Interviewer: Our starting design is an antibody Fv against the large ribosomal subunit protein bL25 from Pseudomonadota.

Target sequence: MSYELIAAKRVDLGTGASRRLRRAGKLPAVVYGAGKDAVSLELDHNTLYHAVKHADFHTSVLELVIDGQKEQVKVAAFQMHPYKQQVLHIDFARV

Starting design: VH: EVQLLESGGGLVQPGGSLRLSCAASGFTSNVITDSWVRQAPGKGLEWVSAIHLALRDIYYADSVKGRFTISRDNSKNTLYLQMNSLRAEDTAVYYCVKESLIRGEPVAVPADSWGRGTTVTVSS VL: QSVLTQPPSVSEAPGQRVTIACSGSSSNIELMPISWYQQLPGKAPTLLIYYNNKRPSGVSDRFSGSKSGTSASLAISGLQSEDEADYYCAAGGFIGGGGVFGGGTKVTVL

Co-folded model of the target and the binder:
Amino acid sequence: MSYELIAAKRVDLGTGASRRLRRAGKLPAVVYGAGKDAVSLELDHNTLYHAVKHADFHTSVLELVIDGQKEQVKVAAFQMHPYKQQVLHIDFARV
Amino acid sequence: EVQLLESGGGLVQPGGSLRLSCAASGFTSNVITDSWVRQAPGKGLEWVSAIHLALRDIYYADSVKGRFTISRDNSKNTLYLQMNSLRAEDTAVYYCVKESLIRGEPVAVPADSWGRGTTVTVSS
Amino acid sequence: QSVLTQPPSVSEAPGQRVTIACSGSSSNIELMPISWYQQLPGKAPTLLIYYNNKRPSGVSDRFSGSKSGTSASLAISGLQSEDEADYYCAAGGFIGGGGVFGGGTKVTVL
């Protein structure tokens, strides 16, 4: 499958900001690598949760659309809540 | 190539406090997450606390919330764990652990560096 | 421990293959990457396998990992006396609010 993920840049960081995002149905994320600075992001949680259920999501090159600009990325890391159907965060590496 | 050295362990009475430190040397610019993991005598590994450096998110295990505080001094490349209101069940070897990016590998390497550990004993 | 279950011990003769099971009790484990750690007696753990089946540089290809659904397995082929250690699986690529360790498996070389 091909995957396109819509993201927006964050300005507020840290545990409190991340909790507010999760309460709003979003999740914190970051993109890094390829010699560029890390960019902190937010994504829609349920869209991402549906995508991570597919095994090929974890091995595919993804299109990450950040405020309308596309980047090619792969999953670098992510964390699930051990019991809840909740992604806590996801990290992307630029390809 | 990252070298991690924990310190600050010792013998303390219940209700006491200790501050653990983890000094990092070598190449640390690729670290994503700083963590503390502990191991009680004869027991398995237990995650304690972590900082995701880019998100600035801090996480604690339920067993230590409100008693332990993780922090980092970036200028000294040092990770800290302030442990207050210590209990007998906090007795363990405490390890400093890092998750890092490695050149040529898009997937971050979890716990690719471990320190030697520092021992905390909480005893009456 | 409650989320990831490992047998407490396994043993095999030198040169043989041993497998260590890591069974998840939650459907979330199916979605989480698995890592494996070796802890030699008196030493800190070291990483053997990450992201289900990847080996870091310097780890022998005698160690291999696999995952199917909520179950994962570490295999050690050509078992050697220096492989006597405790082995832990872990779920999640980020230690913290969602990362969990299995209870550990002691490998004995007969």
């Amino acid at each position: 499958m091909s995957y396109e993920l819509i993201a927006a840049k964050r300005v507020d960081l840290g545990t409190g900001a991340s909790r507010r995002l999760r309460r709003a149905g979003k999740l914190p994320a970051v993109v890094y690598g390829a010699g560029k600075d890390a960019v902190s992001l937010e994504l829609d949680h349920n869209t991402l949760y549906h995508a991570v259920k597919h095994a090929d999501f974890h091995t595919s090159v993804l299109e990450l659309v950040i405020d309308g600009q596309k980047e090619q990325v792969k999953v670098a890391a992510f964390q699930m809540h051990p019991y809840k159907q909740q992604v806590l965060h996801i990290d992307f590496a630029r390809v | 190539e990252v070298q991690l050295l924990e310190s600050g362990g010792g013998l303390v009475q219940p209700g006491g406090s200790l501050r653990l430190s983890c000094a990092a040397s070598g190449f640390t610019s690729n670290v994503i997450t700083d963590s503390w993991v502990r191991q009680a005598p004869g027991k398995g590994l237990e995650w304690v606390s972590a900082i995701h450096l880019a998100l600035r998110d801090i996480y604690y295990a339920d067993s230590v919330k409100g008693r332990f505080t993780i922090s980092r001094d970036n200028s000294k490349n040092t990770l800290y764990l302030q442990m207050n209101s210590l209990r007998a069940e906090d007795t363990a070897v405490y390890y400093c652990v890092k998750e890092s990016l490695i050149r040529g590998e898009p997937v971050a390497v979890p716990a690719d560096s471990w320190g030697r550990g520092t021992t905390v004993t909480v005893s009456s | 421990q409650s989320v990831l279950t490992q047998p407490p011990s396994v043993s095999e003769a030198p040169g043989q293959r041993v497998t260590i099971a890591c069974s998840g009790s939650s459907s979330n484990i199916e979605l989480m990457p698995i890592s494996w750690y070796q802890q030699l007696p008196g030493k800190a753990p070291t990483l053997l396998i990450y992201y289900n089946n990847k080996r870091p540089s310097g780890v022998s290809d005698r160690f291999s990992g696999s995952k199917s659904g909520t179950s994962a397995s570490l295999a050690i082929s050509g078992l050697q006396s220096e492989d006597e250690a405790d082995y832990y699986c872990a779920a999640g690529g980020f230690i913290g609010g969602g990362g969990v360790f299995g209870g550990g498996t002691k490998v004995t070389v007969l």

How does the antibody sit?

Designer: Its heavy-chain CDR-H2 loop lies along target Leu13 to Thr15 and reaches the strand residues Pro28 to Val30, His89 and Asp91. CDR-H1 and CDR-H3 both meet target Tyr32, while light-chain CDR-L1 covers target Lys53, Phe78 and Met80. All structures and binding outcomes here are computed, not measured. Numbering runs sequentially along each chain rather than following an antibody scheme.

Interviewer: The first round is light-chain p.Pro33Ile, in CDR-L1, where the proline rests against target Phe78. Where does it land relative to the start?

Designer: On par in predicted binding, so the start remains the current lead. Isoleucine only grazes target His58 and Phe78, suggesting that the proline's closer contact contributes little.

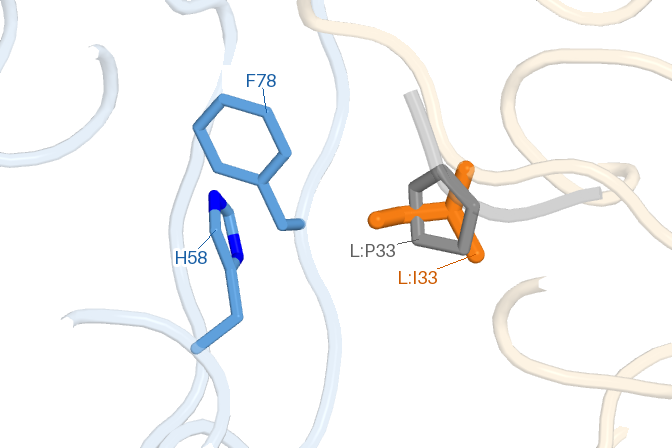
Light-chain p.Pro33Ile near target His58 and Phe78, with the old side chain gray, the new one orange and target residues blue. In every panel, a dashed line is a polar contact in that particular model; the text goes by what most predictions agree on, which may be fewer bonds.

Interviewer: In CDR-H2, heavy-chain Ile58 hydrogen-bonds through its backbone to target Thr15. Does binding rise after p.Ile58Glu?

Designer: No, it is predicted to stay flat, and isoleucine stays. Glutamate makes the same bond. Because that bond uses the main chain, the side chain probably matters little to it.

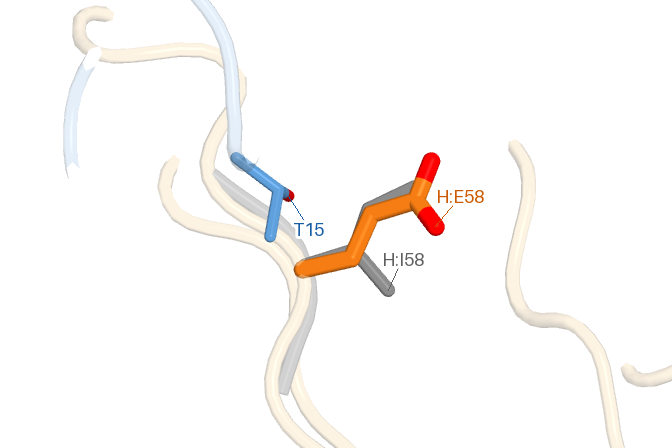
Heavy-chain p.Ile58Glu beside target Thr15.

Interviewer: Next, heavy-chain p.Asp57Asn comes with light-chain p.Phe94Thr. The CDR-H2 aspartate hydrogen-bonds to target Ser18 and forms a salt bridge with Arg22; the CDR-L3 phenylalanine brushes target Gln79. Any binding benefit?

Designer: None. The pair is a predicted liability and is dropped. Threonine gains hydrogen bonds to target Gln79 and asparagine still bonds to Ser18, but the salt bridge disappears, as does heavy-chain Leu55's contact with target Pro28. Removing the charge opposite an arginine is a plausible cause, though neither mutation appears alone.

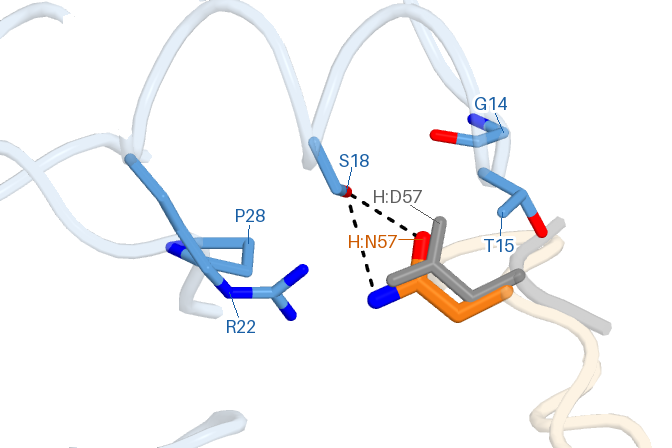
Heavy-chain p.Asp57Asn with target Gly14, Thr15, Ser18, Arg22 and Pro28.

Interviewer: Light-chain Gly98, in CDR-L3, makes a backbone hydrogen bond to target Gln79. Would p.Gly98Leu be worth keeping?

Designer: Not especially; modelled binding barely changes, so glycine remains. Leucine gives up that bond and leans on target Pro82 and Tyr83. The new nonpolar contact may roughly offset the loss.

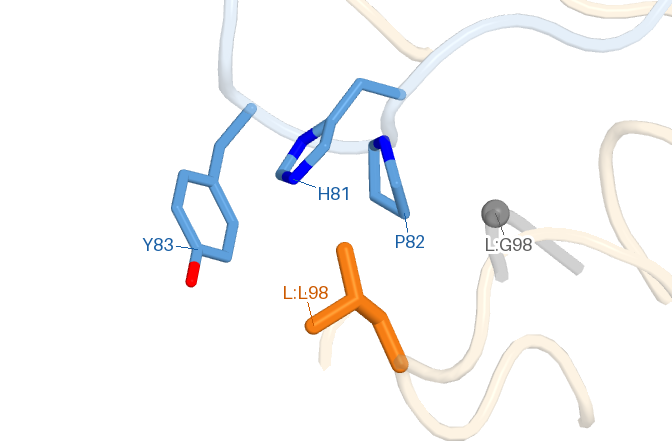
Light-chain p.Gly98Leu near target His81, Pro82 and Tyr83, with the old binder overlaid on the new pose.

Interviewer: Heavy-chain p.His52Tyr is paired with light-chain p.Tyr51Gln. The CDR-H2 histidine sits against target His89 and Asp91, hydrogen-bonding to the latter. The CDR-L2 tyrosine lightly touches target His58, Val75 and Phe78. Where does this variant land?

Designer: Far below the current lead in predicted binding, and it is discarded. The complex cannot be placed with confidence, so there are no new contacts to interpret. A larger ring might disrupt the bond to target Asp91, but that is conjecture, and either mutation could be responsible.

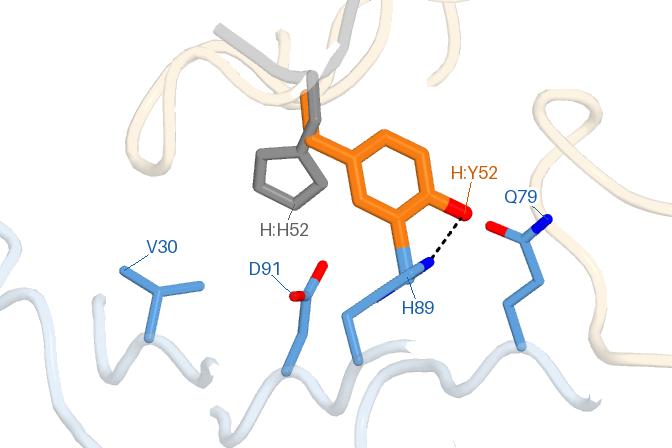
Heavy-chain p.His52Tyr with target Val30, Gln79, His89 and Asp91.

Interviewer: In CDR-H3, heavy-chain Leu101 lies against target Tyr32. Does binding rise after p.Leu101Ser?

Designer: No, it is predicted to fall, so leucine stays. Serine hardly reaches the tyrosine. Elsewhere, light-chain Gly93 gains a backbone hydrogen bond with target Phe78, and light-chain Phe94 meets target Ala77. Those additions apparently cannot replace a hydrophobic side chain covering an aromatic ring.

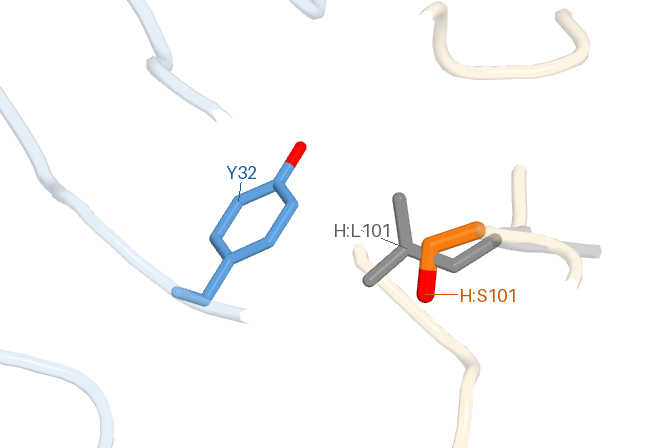
Heavy-chain p.Leu101Ser beside target Tyr32.

Interviewer: Light-chain Gly99, in CDR-L3, only skims target Gln79. Any binding benefit from p.Gly99Glu?

Designer: No benefit and no harm in the predictions, and it is not adopted. Glutamate finds no lasting partner on the target, so its charge seems to have nothing to act on.

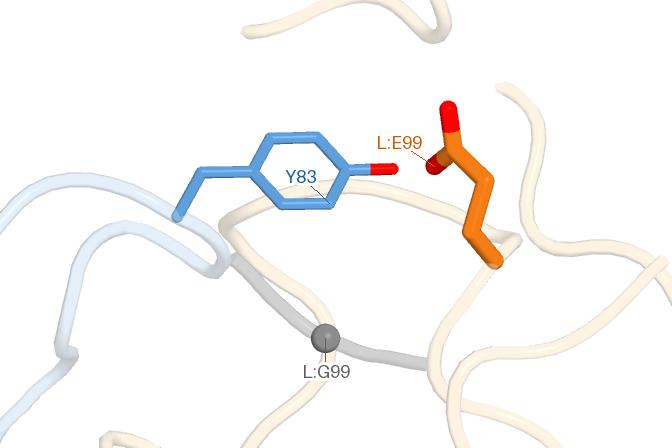
Light-chain p.Gly99Glu with target Tyr83, the old binder overlaid on the new pose.

Interviewer: At that same glycine, would light-chain p.Gly99Ile be worth keeping?

Designer: Not especially; computed binding hardly moves, and the current lead stands. Isoleucine makes no consistent target contact either, although light-chain Ile95 now meets target His89. With charged and hydrophobic replacements both neutral, this position probably lies outside the working interface.

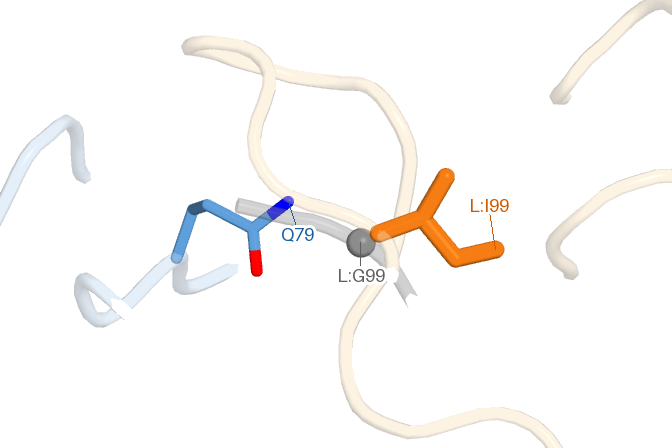
Light-chain p.Gly99Ile with target Gln79.

Interviewer: Now heavy-chain p.Ala54Tyr comes with light-chain p.Leu31Trp. The CDR-H2 alanine touches target Val30, and the CDR-L1 leucine touches target Lys53 and Met80. Where does the pair land?

Designer: Above the current lead in predicted binding, so both mutations are carried forward. Tyrosine keeps target Val30 and extends to Tyr32 and Ala38, while tryptophan lies against target Lys53 and His54. The larger rings plausibly bury more surface, but this round cannot divide the credit between them.

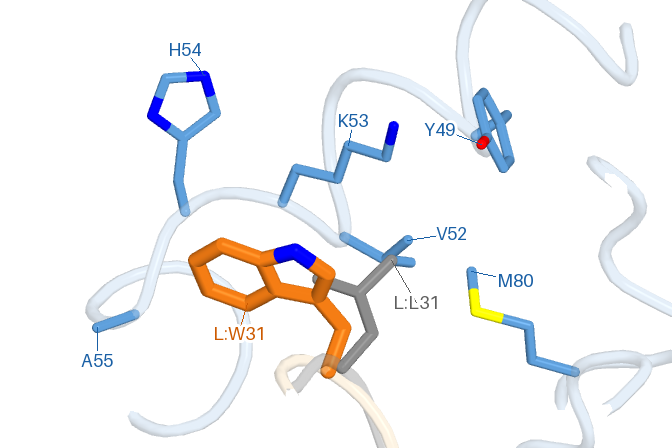
Light-chain p.Leu31Trp with target Tyr49, Val52, Lys53, His54, Ala55 and Met80.

Interviewer: Back at heavy-chain Leu101, still resting on target Tyr32, does binding rise after p.Leu101Gly?

Designer: No, modelled binding falls, and leucine is retained. Glycine has no stable contact with the target, and the bond from light-chain Gly98 to target Gln79 also goes. Together with the serine result, this suggests the position needs enough nonpolar bulk to reach the tyrosine.

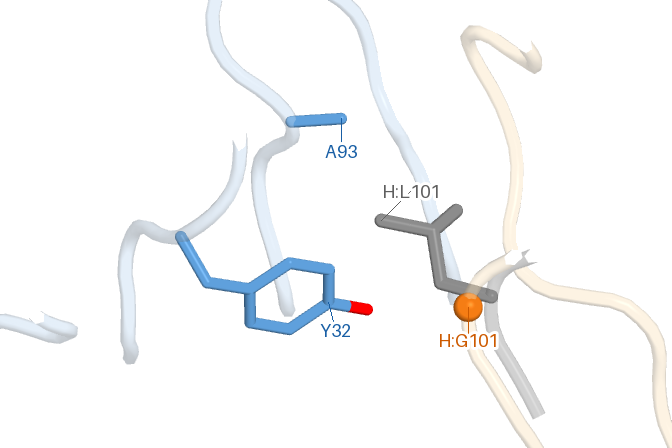
Heavy-chain p.Leu101Gly with target Tyr32 and Ala93.

Interviewer: Heavy-chain Ile32, in CDR-H1, also leans on target Tyr32. Any binding benefit from p.Ile32Tyr?

Designer: None; it is a predicted liability and is left out. The new tyrosine contacts target Ala77 instead of Tyr32. The compact, branched isoleucine probably fits beside the target's ring in a way the longer aromatic side chain cannot.

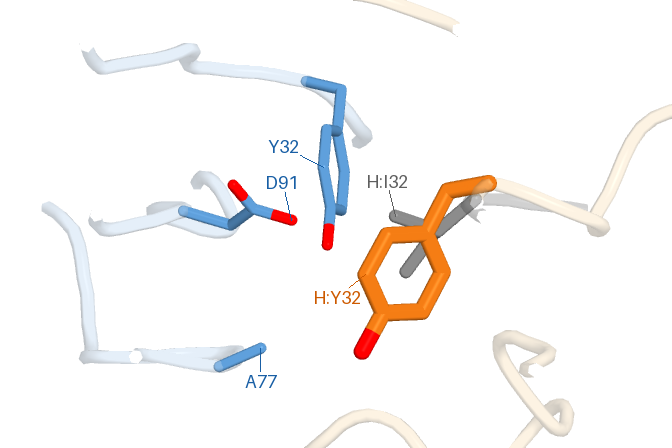
Heavy-chain p.Ile32Tyr with target Tyr32, Ala77 and Asp91.

Interviewer: Light-chain Met32, in CDR-L1, sits against target Met80. Would p.Met32Tyr be worth keeping?

Designer: Yes, predicted binding improves, and this becomes the current lead. Tyrosine contacts both target Phe78 and Met80 and hydrogen-bonds to the Met80 backbone. Light-chain Trp31 gains target Val52 and Phe78, and heavy-chain Pro106 gains target Val95. In exchange, light-chain Ser26 and Asn28 lose contacts along target Met80 to Pro82, including hydrogen bonds. Tyrosine seems to suit this patch because it can cover nonpolar side chains while also satisfying a backbone polar group.

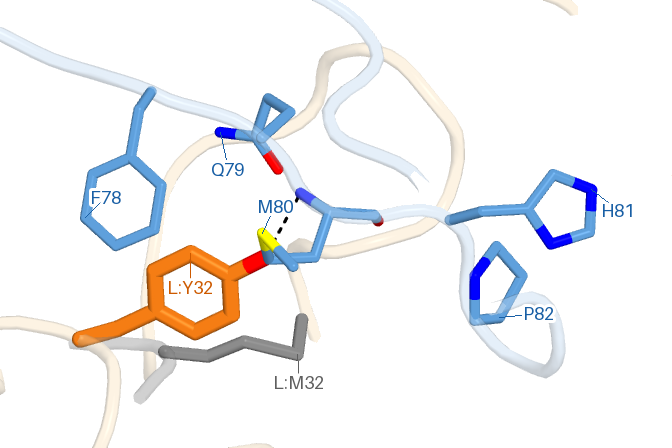
Light-chain p.Met32Tyr with target Phe78, Gln79, Met80, His81 and Pro82.

Interviewer: Heavy-chain p.Tyr54Ala comes with light-chain p.Phe94Tyr. The heavy-chain tyrosine spans target Val30, Tyr32 and Ala38, while the phenylalanine just grazes target Gln79. Where does this land?

Designer: Far below the current lead in the predictions, so neither is kept. Alanine retains target Val30 and adds a backbone hydrogen bond to Ser40, but no longer reaches Tyr32 or Ala38. The new light-chain tyrosine only brushes target Gln79 and His89. Heavy-chain Leu55 also loses target Val30, and light-chain Trp31 loses target Phe78. This fits a real contribution from heavy-chain Tyr54, although it never changes alone.

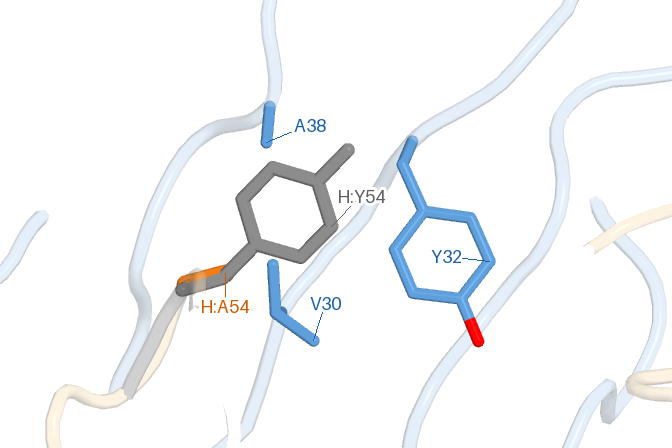
Heavy-chain p.Tyr54Ala with target Val30, Tyr32 and Ala38.

Interviewer: Heavy-chain Leu55, in CDR-H2, nestles among target Pro28, Ala29, Val30 and His89, with a backbone hydrogen bond to Gly14. Does binding rise after p.Leu55Phe?

Designer: No, it is predicted to fall sharply, and leucine stays. Phenylalanine keeps the backbone bond and target His89 but loses Pro28 through Val30. Both residues are hydrophobic, so shape is the likely issue: a broad, rigid ring may not fit where leucine does.

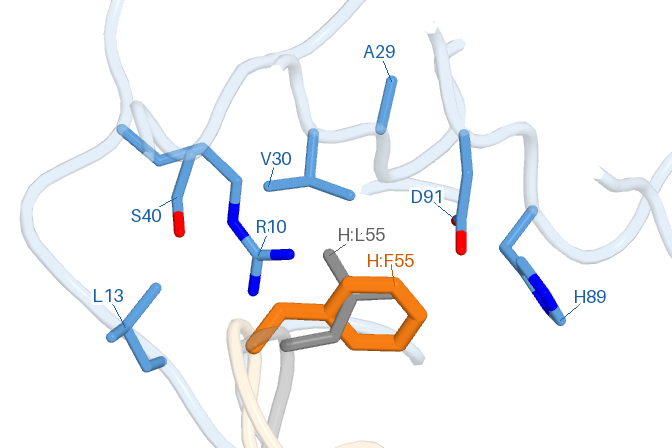
Heavy-chain p.Leu55Phe with target Arg10, Leu13, Ala29, Val30, Ser40, His89 and Asp91.

Interviewer: That same leucine changes in heavy-chain p.Leu55Asp, alongside light-chain p.Gly96Leu, at a CDR-L3 glycine with no regular target partner. Any binding benefit?

Designer: None. The pair is a large predicted liability and is dropped. Aspartate keeps the bond to target Gly14 and adds one to His89, but Pro28 through Val30 are again lost, and heavy-chain Arg56 leaves target Leu13. The new light-chain leucine reaches target Gln79 and His89. A charge is probably a poor match for the nonpolar site, though the light-chain mutation could contribute too.

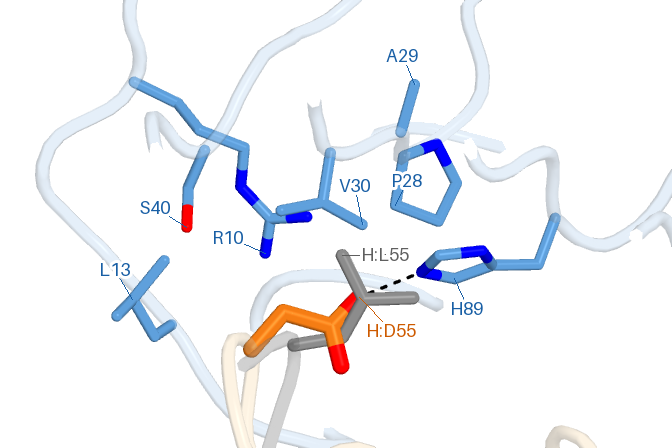
Heavy-chain p.Leu55Asp with target Arg10, Leu13, Pro28, Ala29, Val30, Ser40 and His89.

Interviewer: Heavy-chain Glu99, in CDR-H3, makes only glancing contact with target Ala77. Would p.Glu99Phe be worth keeping?

Designer: Yes, computed binding improves, making this the current lead. Phenylalanine itself has no persistent target contact, so its own contacts do not explain the gain. Farther along the loop, heavy-chain Arg103 now meets target Ala34 and hydrogen-bonds to the Arg94 backbone, and heavy-chain Val107 meets target Lys74. Heavy-chain Pro106 loses target Lys74 and Val95, and heavy-chain Ala108 loses its backbone bond to target Ala76. The mutation may act indirectly, by reshaping the loop.

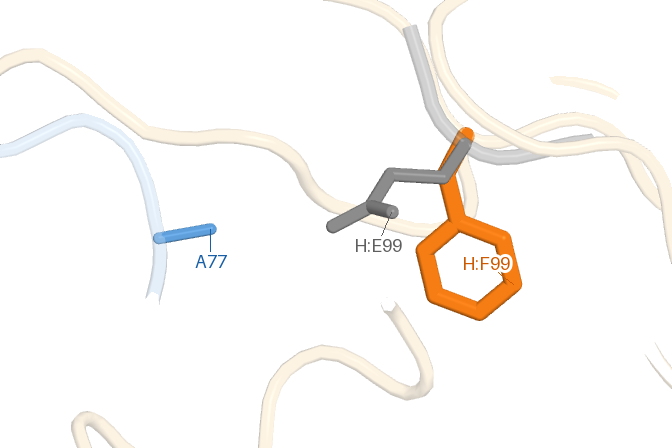
Heavy-chain p.Glu99Phe with target Ala77.

Interviewer: Heavy-chain p.Arg103Tyr replaces that arginine at target Ala34 and Arg94. It comes with light-chain p.Ile95Tyr, where the CDR-L3 isoleucine rests on target His89 and bonds to it through its backbone. Where does the pair land?

Designer: Far below the current lead in predicted binding, and neither is adopted. The heavy-chain tyrosine shifts to target Gly33 and the light-chain tyrosine to target Ala77, with neither hydrogen bond preserved. Heavy-chain Val107 and Val109 also lose target Ala76. These losses probably outweigh new light-chain contacts elsewhere, but the mutations cannot be judged separately.

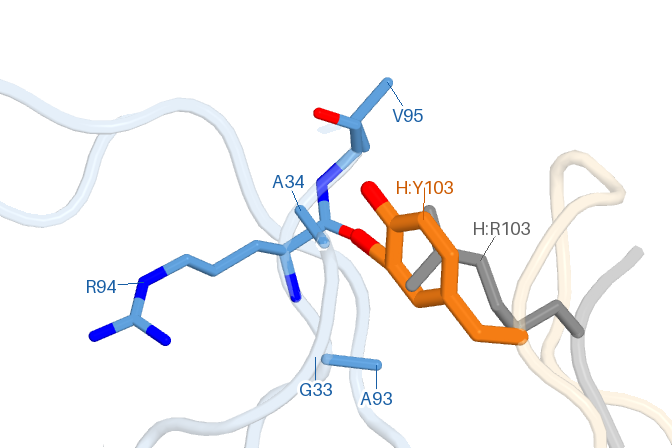
Heavy-chain p.Arg103Tyr with target Gly33, Ala34, Ala93, Arg94 and Val95.

Interviewer: Which design is best overall?

Designer: The one carrying heavy-chain p.Ala54Tyr and p.Glu99Phe with light-chain p.Leu31Trp and p.Met32Tyr. Its predicted binding is far better than the start's, and its interface is modelled with confidence.

Final design: VH: EVQLLESGGGLVQPGGSLRLSCAASGFTSNVITDSWVRQAPGKGLEWVSAIHLYLRDIYYADSVKGRFTISRDNSKNTLYLQMNSLRAEDTAVYYCVKFSLIRGEPVAVPADSWGRGTTVTVSS VL: QSVLTQPPSVSEAPGQRVTIACSGSSSNIEWYPISWYQQLPGKAPTLLIYYNNKRPSGVSDRFSGSKSGTSASLAISGLQSEDEADYYCAAGGFIGGGGVFGGGTKVTVL

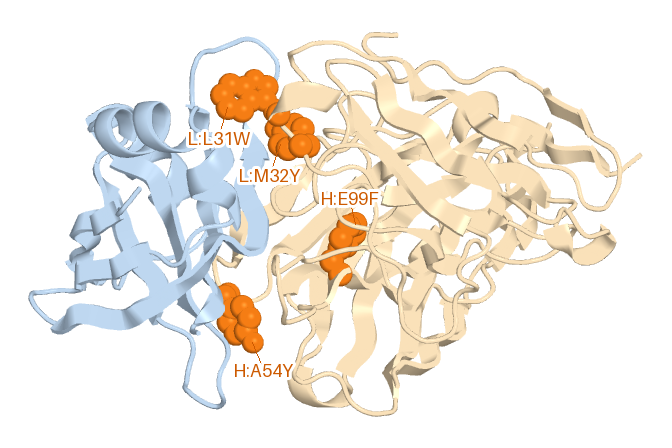
The whole final complex, with the target pale blue, the binder pale orange and side chains that differ from the start as orange spheres.

Interviewer: What does this target want from a binder?

Designer: The predictions favor well-fitted nonpolar cover on its strands. In the heavy chain, that means Leu55 against target Pro28 to Val30, and Ile32, Tyr54 and Leu101 around target Tyr32. In the light chain, they favor Tyr32 over target Phe78 and Met80, with Trp31 alongside, although the tryptophan's own share is unresolved. Heavy-chain Phe99 is favored too, perhaps through loop shape.

They also favor keeping the polar partners: heavy-chain His52 with target Asp91, heavy-chain Asp57 with target Arg22, heavy-chain Arg103 with the target Arg94 backbone, and the light-chain Ile95 backbone with target His89. That evidence comes from paired mutations, so it is less certain.

The substitutions at heavy-chain position 58 and light-chain positions 33, 98 and 99 make little predicted difference. What the predictions discourage is shrinking heavy-chain Leu101, swapping heavy-chain Ile32 for tyrosine, or putting a ring, and probably a charge, in place of heavy-chain Leu55.